# Minibinder design against a Leucothrix thioredoxin-like fold protein

Target, a thioredoxin-like fold domain-containing protein from Leucothrix: MKLKWLVLPLIAVFVSFSHLSASTVDDTDTPRTEHVVIEENNLQKLSEEMKRNKLGLVIMFHAEYCDFCDRLEHELLQPMVRSGEYDDKVLIRKIQVDGAYDLVNFNGQQVSSDQLTTMYDASMTPTLVFLDAEGAEQAERILGYTTPDFFAAYVERAINKLHKAVSAQ

Starting minibinder, 68 residues: GRQYFEYAVEQFFGDGEPPDRRKLAKRKLSPRQLAQFRRFVEQVARDPGASPEDLEELRALLRELEAQ

Predicted starting complex, target first:
Amino acid sequence: MKLKWLVLPLIAVFVSFSHLSASTVDDTDTPRTEHVVIEENNLQKLSEEMKRNKLGLVIMFHAEYCDFCDRLEHELLQPMVRSGEYDDKVLIRKIQVDGAYDLVNFNGQQVSSDQLTTMYDASMTPTLVFLDAEGAEQAERILGYTTPDFFAAYVERAINKLHKAVSAQ
Amino acid sequence: GRQYFEYAVEQFFGDGEPPDRRKLAKRKLSPRQLAQFRRFVEQVARDPGASPEDLEELRALLRELEAQ
């Protein structure tokens, strides 16, 4: 096997993998980013992926120092991302309403996250918003995180409604 | 249970604000904040997990704020 790889491996094995491979081959090796709810900053790029794969988007609008946001993320959204149960239906992201970064909206415009929050009227945290690739709400939003026993069923129902709407587009 | 009422007080009136409906009813919310509060109360009304006491306290506060 050395003879076959002496022609090929010096380029692919040695140079690429020691510096770059730790960050570039993530889709199959280590799902570390798939274990967390990603803070979204580019909705235009996300929209392109959503169109290609017929996916909806679940956004948690959250704040720094928001105990209910942390609980919703830890108790529900992170398990959903980690399990991959809804990966054929939705992407799951969060957007900070306060102290937040600039982001690119669905139209490719640079906006602040508080401007986006105002656009969606989502300043109560947490708020779950269910969007298609055009940024339109296709299922009723969920305000707060106060009924944990039933909350997963509410979110699943909203995801299924969103998926149906996206699939029909 | 007062968990929905206490949550709303934190969100609409501030972290650490005492959940005293009589005092809060004298406060002023912007039209936008009041619309959001109404929306939250409507969601709680549809939640079978919400206690009747929690919902009634929210409705009472909403009625008083809207009467301003």

The site lies mostly on two target loops, Asp121 to Pro126 and Glu140 to Thr147, along with Phe68 on a nearby helix. It offers nonpolar surface, backbone groups available for hydrogen bonds and several charges. The starting binder meets it with helices 1 and 3 and serves as the first lead. All structures and binding outcomes here are predicted rather than measured.

## Candidate 1

Changing Gln3 to Leu, Glu10 to Gln and Asp47 to Ala is expected to reduce affinity. Originally these residues only graze the target: Gln3 at Thr146, Glu10 at Phe68, and the loop residue Asp47 at Thr147 and Tyr154. The candidate cannot be placed reliably, and such faint contacts do not explain the loss.

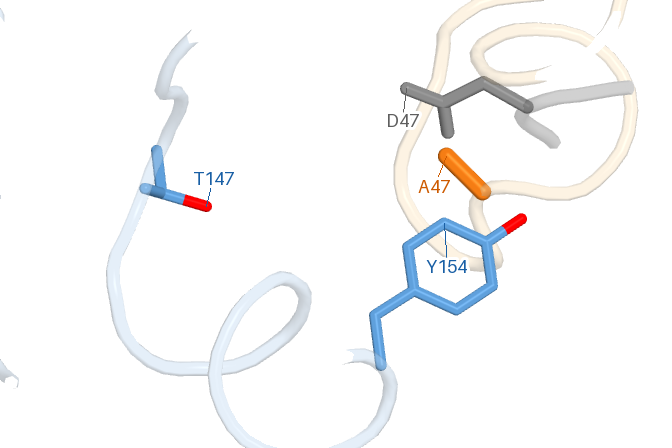
Binder Asp47 to Ala, with the old side chain in gray, the new one in orange, and target Thr147 and Tyr154 in blue. These views use one predicted model apiece and draw its polar contacts as dashes; the text follows the consensus of the predictions, so the two can differ.

## Candidate 2

With Gln11 to Met, Phe12 to Tyr and Gln36 to Leu, the modelled interaction gets weaker. In the current lead, Gln11 and Phe12 rest on target Met124. Gln11 also hydrogen bonds to the backbone of target Thr125, and Gln36 to target Asp121 and Ser123. Removing both amides may cost those bonds, though no dependable model shows the new contacts.

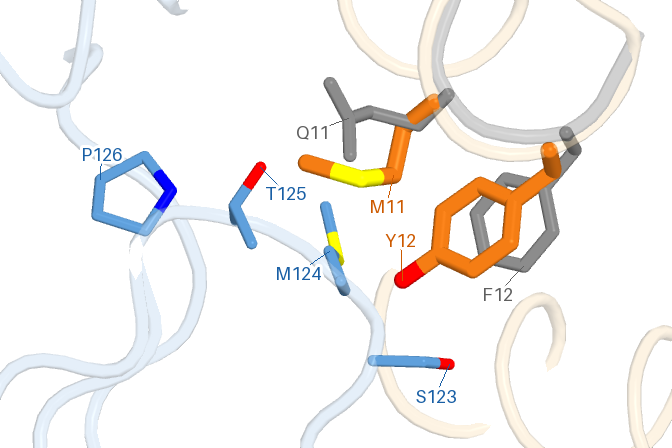
Gln11 to Met and Phe12 to Tyr, laid onto the earlier pose beside target Ser123, Met124 and Thr125.

## Candidate 3

Pro48 to Phe alone is expected to give a weaker binder. This loop proline only brushes target Tyr154, and the phenylalanine's position is uncertain. Proline restricts the backbone, so its value may lie in shaping the binder's loop.

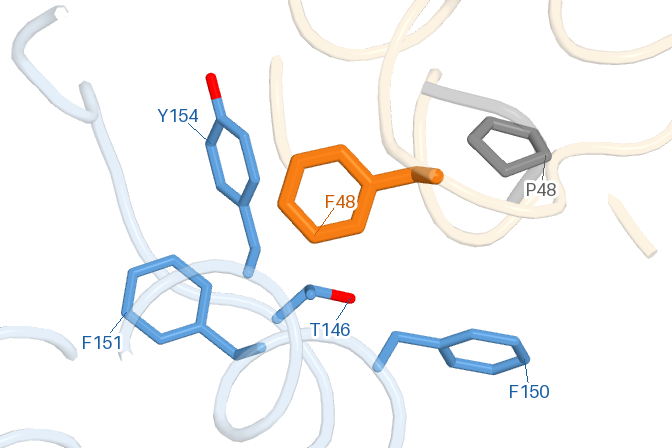
Pro48 to Phe near target Phe150, Phe151 and Tyr154.

## Candidate 4

Phe40 to Leu, in helix 3, is expected to enhance affinity, and this candidate becomes the current lead. Both side chains lie against target Met124 and Leu143, and the differences appear in helix 1. Binder Gln11 gains contact with target Phe68 and Gly144 and a hydrogen bond to the Tyr145 backbone. Binder Tyr7 loses target Met124, Gly144 and its bond to the Thr125 backbone. The smaller leucine may let helix 1 settle differently.

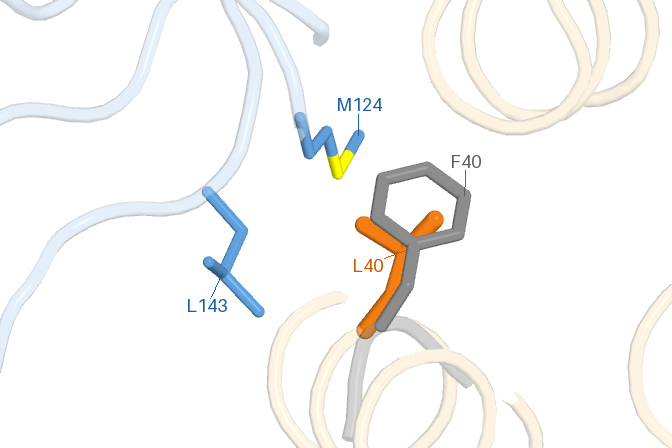
Phe40 to Leu beside target Met124 and Leu143.

## Candidate 5

The modelled interaction gets stronger with Gln3 to Glu, Tyr7 to Trp and Gln11 to Leu, and all three carry forward. Where Tyr7 touched target Phe68, the larger Trp7 also covers Gly144 and Thr146, and it takes over the bond to the target's Tyr145 backbone from Gln11. Leu11 lies against target Phe68, Met124 and Gly144, while position 3 has no consistent partner before or after. Covering more nonpolar surface while keeping a backbone bond plausibly helps, but no substitution is tested alone.

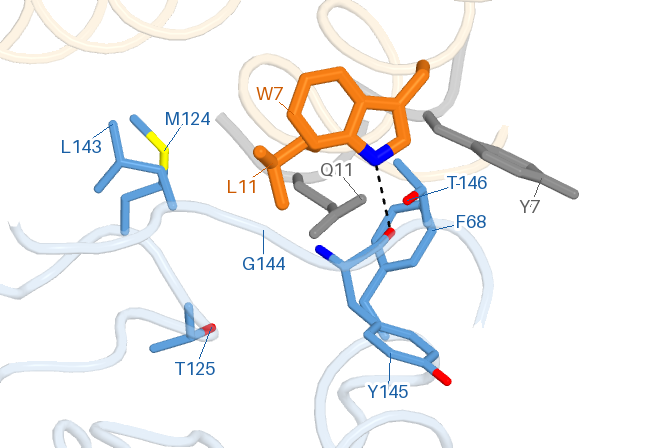
Gln11 to Leu and Tyr7 to Trp among target Phe68, Met124, Gly144 and Tyr145.

## Candidate 6

Arg39 to Gln, Gln43 to Asp and Gly49 to Asn together are expected to reduce affinity sharply. In the current lead, Arg39 and Gln43 lean on target Leu143, Gln43 bonds to its backbone, and Gly49 skims target Phe150. No trustworthy pose emerges. Aspartate is shorter than glutamine and lacks its hydrogen bond donor, so losing that bond is one possible cause.

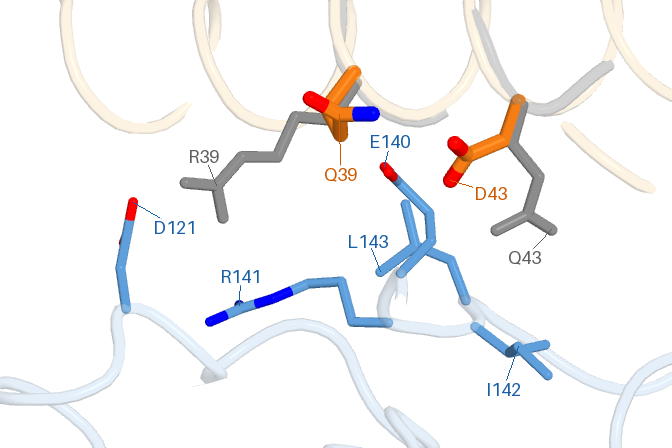
Gln43 to Asp and Arg39 to Gln, laid onto the earlier pose near target Asp121, Arg141 and Leu143.

## Candidate 7

A candidate carrying Tyr4 to Met, Gln43 to Leu and Gly49 to Ala is expected to be a much weaker binder. Tyr4 and Gly49 had only glancing contact with target Phe150. Leucine cannot reproduce Gln43's hydrogen bond to target Leu143, which again suggests that the amide matters, although the new complex is too uncertain to confirm it.

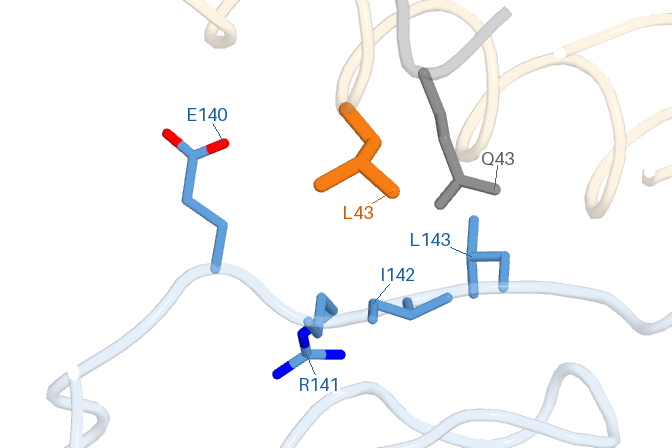
Gln43 to Leu beside target Ile142 and Leu143.

## Candidate 8

After Glu10 to Ala, Leu40 to Lys and Arg46 to Leu, the modelled interaction gets far weaker. Glu10 touched target Phe68, Leu40 met target Leu143, and Arg46 formed a salt bridge with target Glu140. The candidate has no reliable placement, but either losing the charge pair or putting lysine against nonpolar surface could be costly.

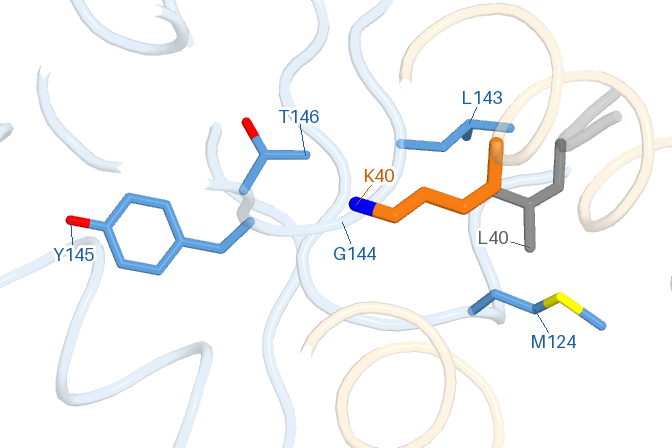
Leu40 to Lys near target Met124 and Leu143.

## Candidate 9

Substituting Arg39 to Met, Asp47 to Ile and Gly49 to Ala is expected to reduce affinity. Met39 sits against target Arg141 and Leu143, removing a close approach of positive charges. However, Ile47 trades the aspartate's hydrogen bond and packing with target Tyr154 for contact with Phe150, and Ala49 has no steady partner. Binder Trp7 gains target Tyr145 while Leu11 loses target Phe68. The losses apparently outweigh any relief of repulsion.

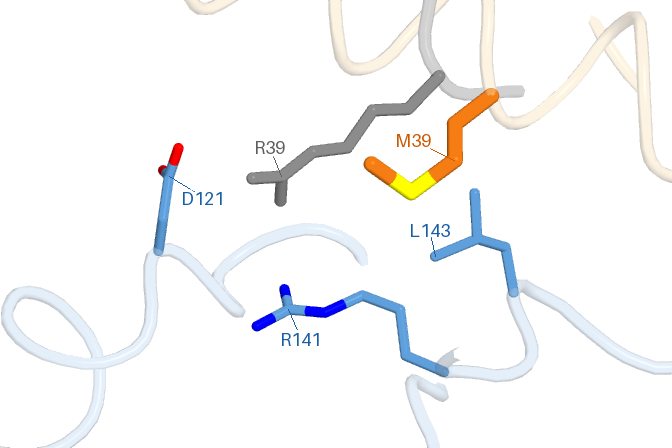
Arg39 to Met among target Asp121, Arg141 and Leu143.

## Candidate 10

Trp7 to His, Glu10 to Met and Leu40 to Trp are expected to make a far weaker binder. The new contacts cannot be read with confidence. Histidine offers less surface than Trp7 spread across target Phe68, Gly144 and Thr146, and Met10 alters another Phe68 contact. Tryptophan may also crowd position 40, where leucine already outperformed phenylalanine.

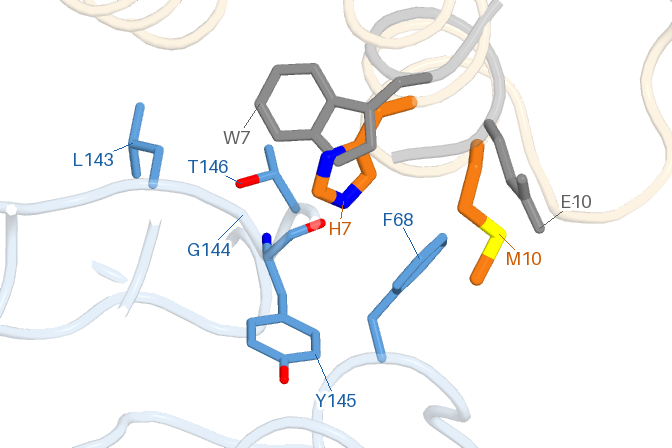
Trp7 to His and Glu10 to Met near target Phe68, Gly144 and Tyr145.

## Candidate 11

With Arg39 to Tyr, Arg46 to Lys and Pro48 to Glu, the modelled interaction gets much weaker. Lysine keeps the charge that paired with target Glu140 but has less reach, tyrosine brings a rigid ring to the contact with target Leu143, and the binder's loop loses its proline. Without a credible pose, any of these could be responsible.

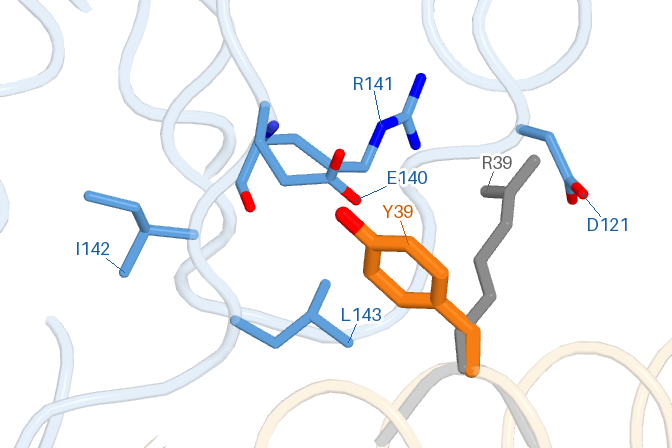
Arg39 to Tyr, laid onto the earlier pose beside target Asp121, Arg141 and Leu143.

## Candidate 12

Combining Tyr4 to Ser, Leu40 to Ile and Asp47 to Ile is expected to reduce affinity greatly. Tyr4 had little contact to lose, but Ile47 cannot keep the aspartate's hydrogen bond to target Tyr154. Ile40 branches closer to the backbone than leucine and may fit less well against target Leu143. These remain inferences, since the binding geometry is unresolved.

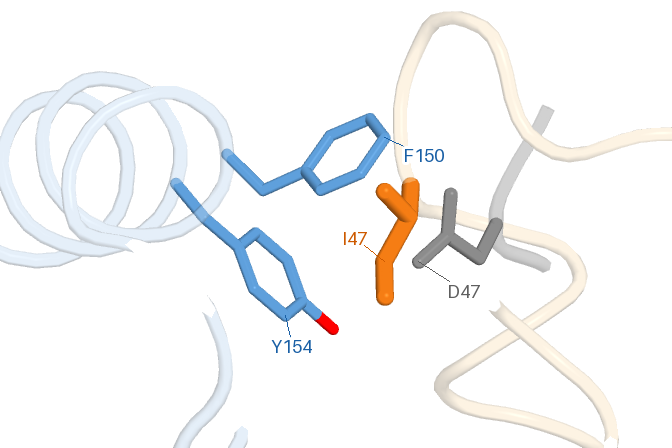
Asp47 to Ile beside target Phe150 and Tyr154.

## Candidate 13

Pro48 to Phe, now made in the current lead, is expected to give a much weaker binder. Proline again has only marginal contact with target Tyr154, and the candidate finds no convincing position. The repeated loss fits a role in loop shape.

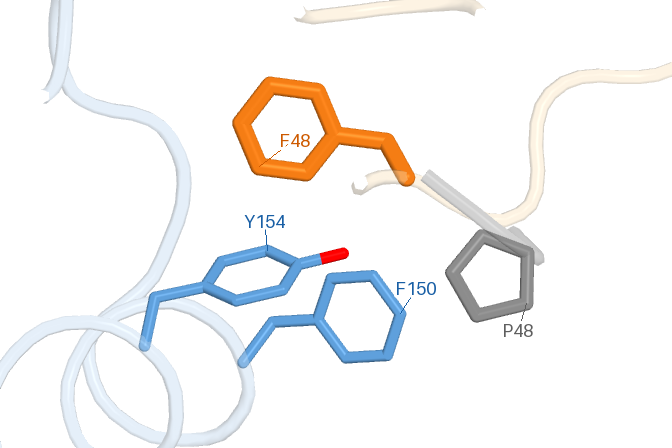
Pro48 to Phe, laid onto the earlier pose near target Phe150 and Tyr154.

## Candidate 14

Trp7 to Tyr, Glu10 to Tyr and Leu11 to Tyr are expected to enhance affinity, and all enter the current lead. Tyr7 lies against target Phe68, Met124, Pro126 and Gly144, bonding to the backbone of Thr125 instead of Tyr145. Tyr10 keeps the contact with target Phe68 and adds packing and a backbone bond at Asp67. Tyr11 stays on target Met124 and bonds to the Ser123 backbone.

Among other shifts, binder Arg39 no longer sits close to the charge of target Arg141, and Leu40 leaves target Leu143. Tyrosine's combination of ring and hydroxyl seems suited to this mix of nonpolar surface and exposed backbone, though the credit belongs to the set.

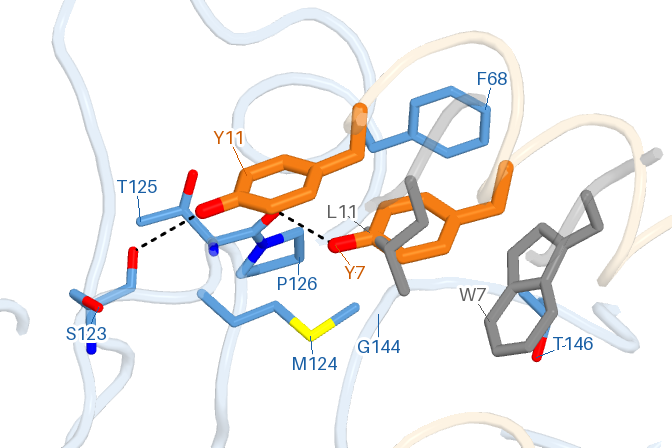
Trp7 to Tyr and Leu11 to Tyr among target Phe68, Ser123, Met124 and Thr125.

## Candidate 15

Glu3 to Val, Arg46 to Trp and Asp47 to Glu make the modelled interaction far weaker. Val3 gives up the glutamate's contact with target Thr146. Trp46 loses the salt bridge to target Glu140 and merely grazes Phe150 and Tyr154, while Glu47 bonds to target Thr146 and Thr147 instead of Tyr154. The binder shifts, moving Tyr7's backbone bond from target Thr125 to Tyr145. The salt bridge may have helped hold the earlier arrangement.

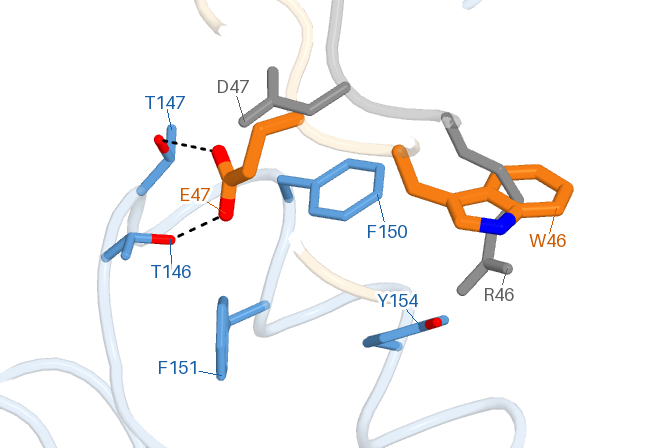
Asp47 to Glu and Arg46 to Trp near target Thr146, Thr147, Phe150 and Tyr154, with the old binder laid onto the new pose.

## Candidate 16

With Tyr4 to Gln, Tyr11 to His and Asp15 to Arg, the candidate is expected to be a stronger binder and becomes the current lead. Gln4 keeps contact with target Thr146, bonds to its backbone and reaches Thr147. His11 remains on target Met124 without the Ser123 bond. In the binder's loop, Arg15 replaces a like-charge approach to target Asp67 with a salt bridge. Binder Glu3 also gains target Pro148, and Asp47 bonds to target Thr147. Both the charge reversal and the new hydrogen bonds plausibly contribute.

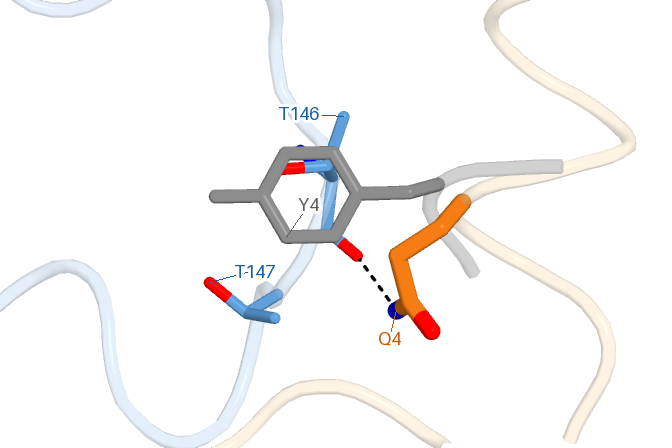
Tyr4 to Gln beside target Thr146 and Thr147.

## The final design

Candidate 16 is the best overall: GREQFEYAVYHFFGRGEPPDRRKLAKRKLSPRQLAQFRRLVEQVARDPGASPEDLEELRALLRELEAQ

It is expected to be a much stronger binder than the starting design. It carries Glu3, Gln4, Tyr10, His11, Arg15 and Leu40, with position 7 back at its original tyrosine.

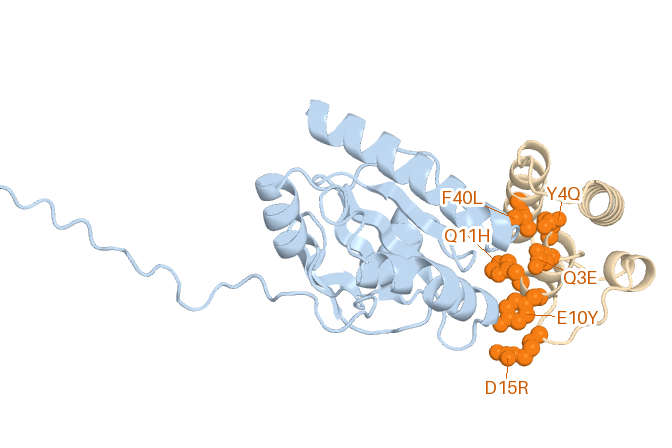
The final complex, with the target in pale blue, the binder in pale orange and side chains that differ from the start as orange spheres.

## What this target wants from a binder

On binder helix 1, the predictions favor side chains that cover target Phe68 and Met124 while bonding to nearby backbone. That means tyrosine or tryptophan at 7 and tyrosine at 10, supported by glutamine at 4 on target Thr146. Position 11 accepts several side chains and joins Phe12 against target Met124.

On helix 3, they favor leucine at 40, the only gain traced to a single substitution, and glutamines at 36 and 43 for hydrogen bonds to target Ser123 and Leu143. Binder arginines at 15, 39 and 46 pair with target Asp67, Asp121 and Glu140, respectively. Binder Asp47, Pro48 and Gly49 are best retained beside target Tyr154.

The predictions argue most directly against phenylalanine at 48. Bulky, charged or beta-branched residues at 40 and replacements of Gln43, Arg46 or Asp47 also look worth avoiding, though most of that evidence comes from combined substitutions.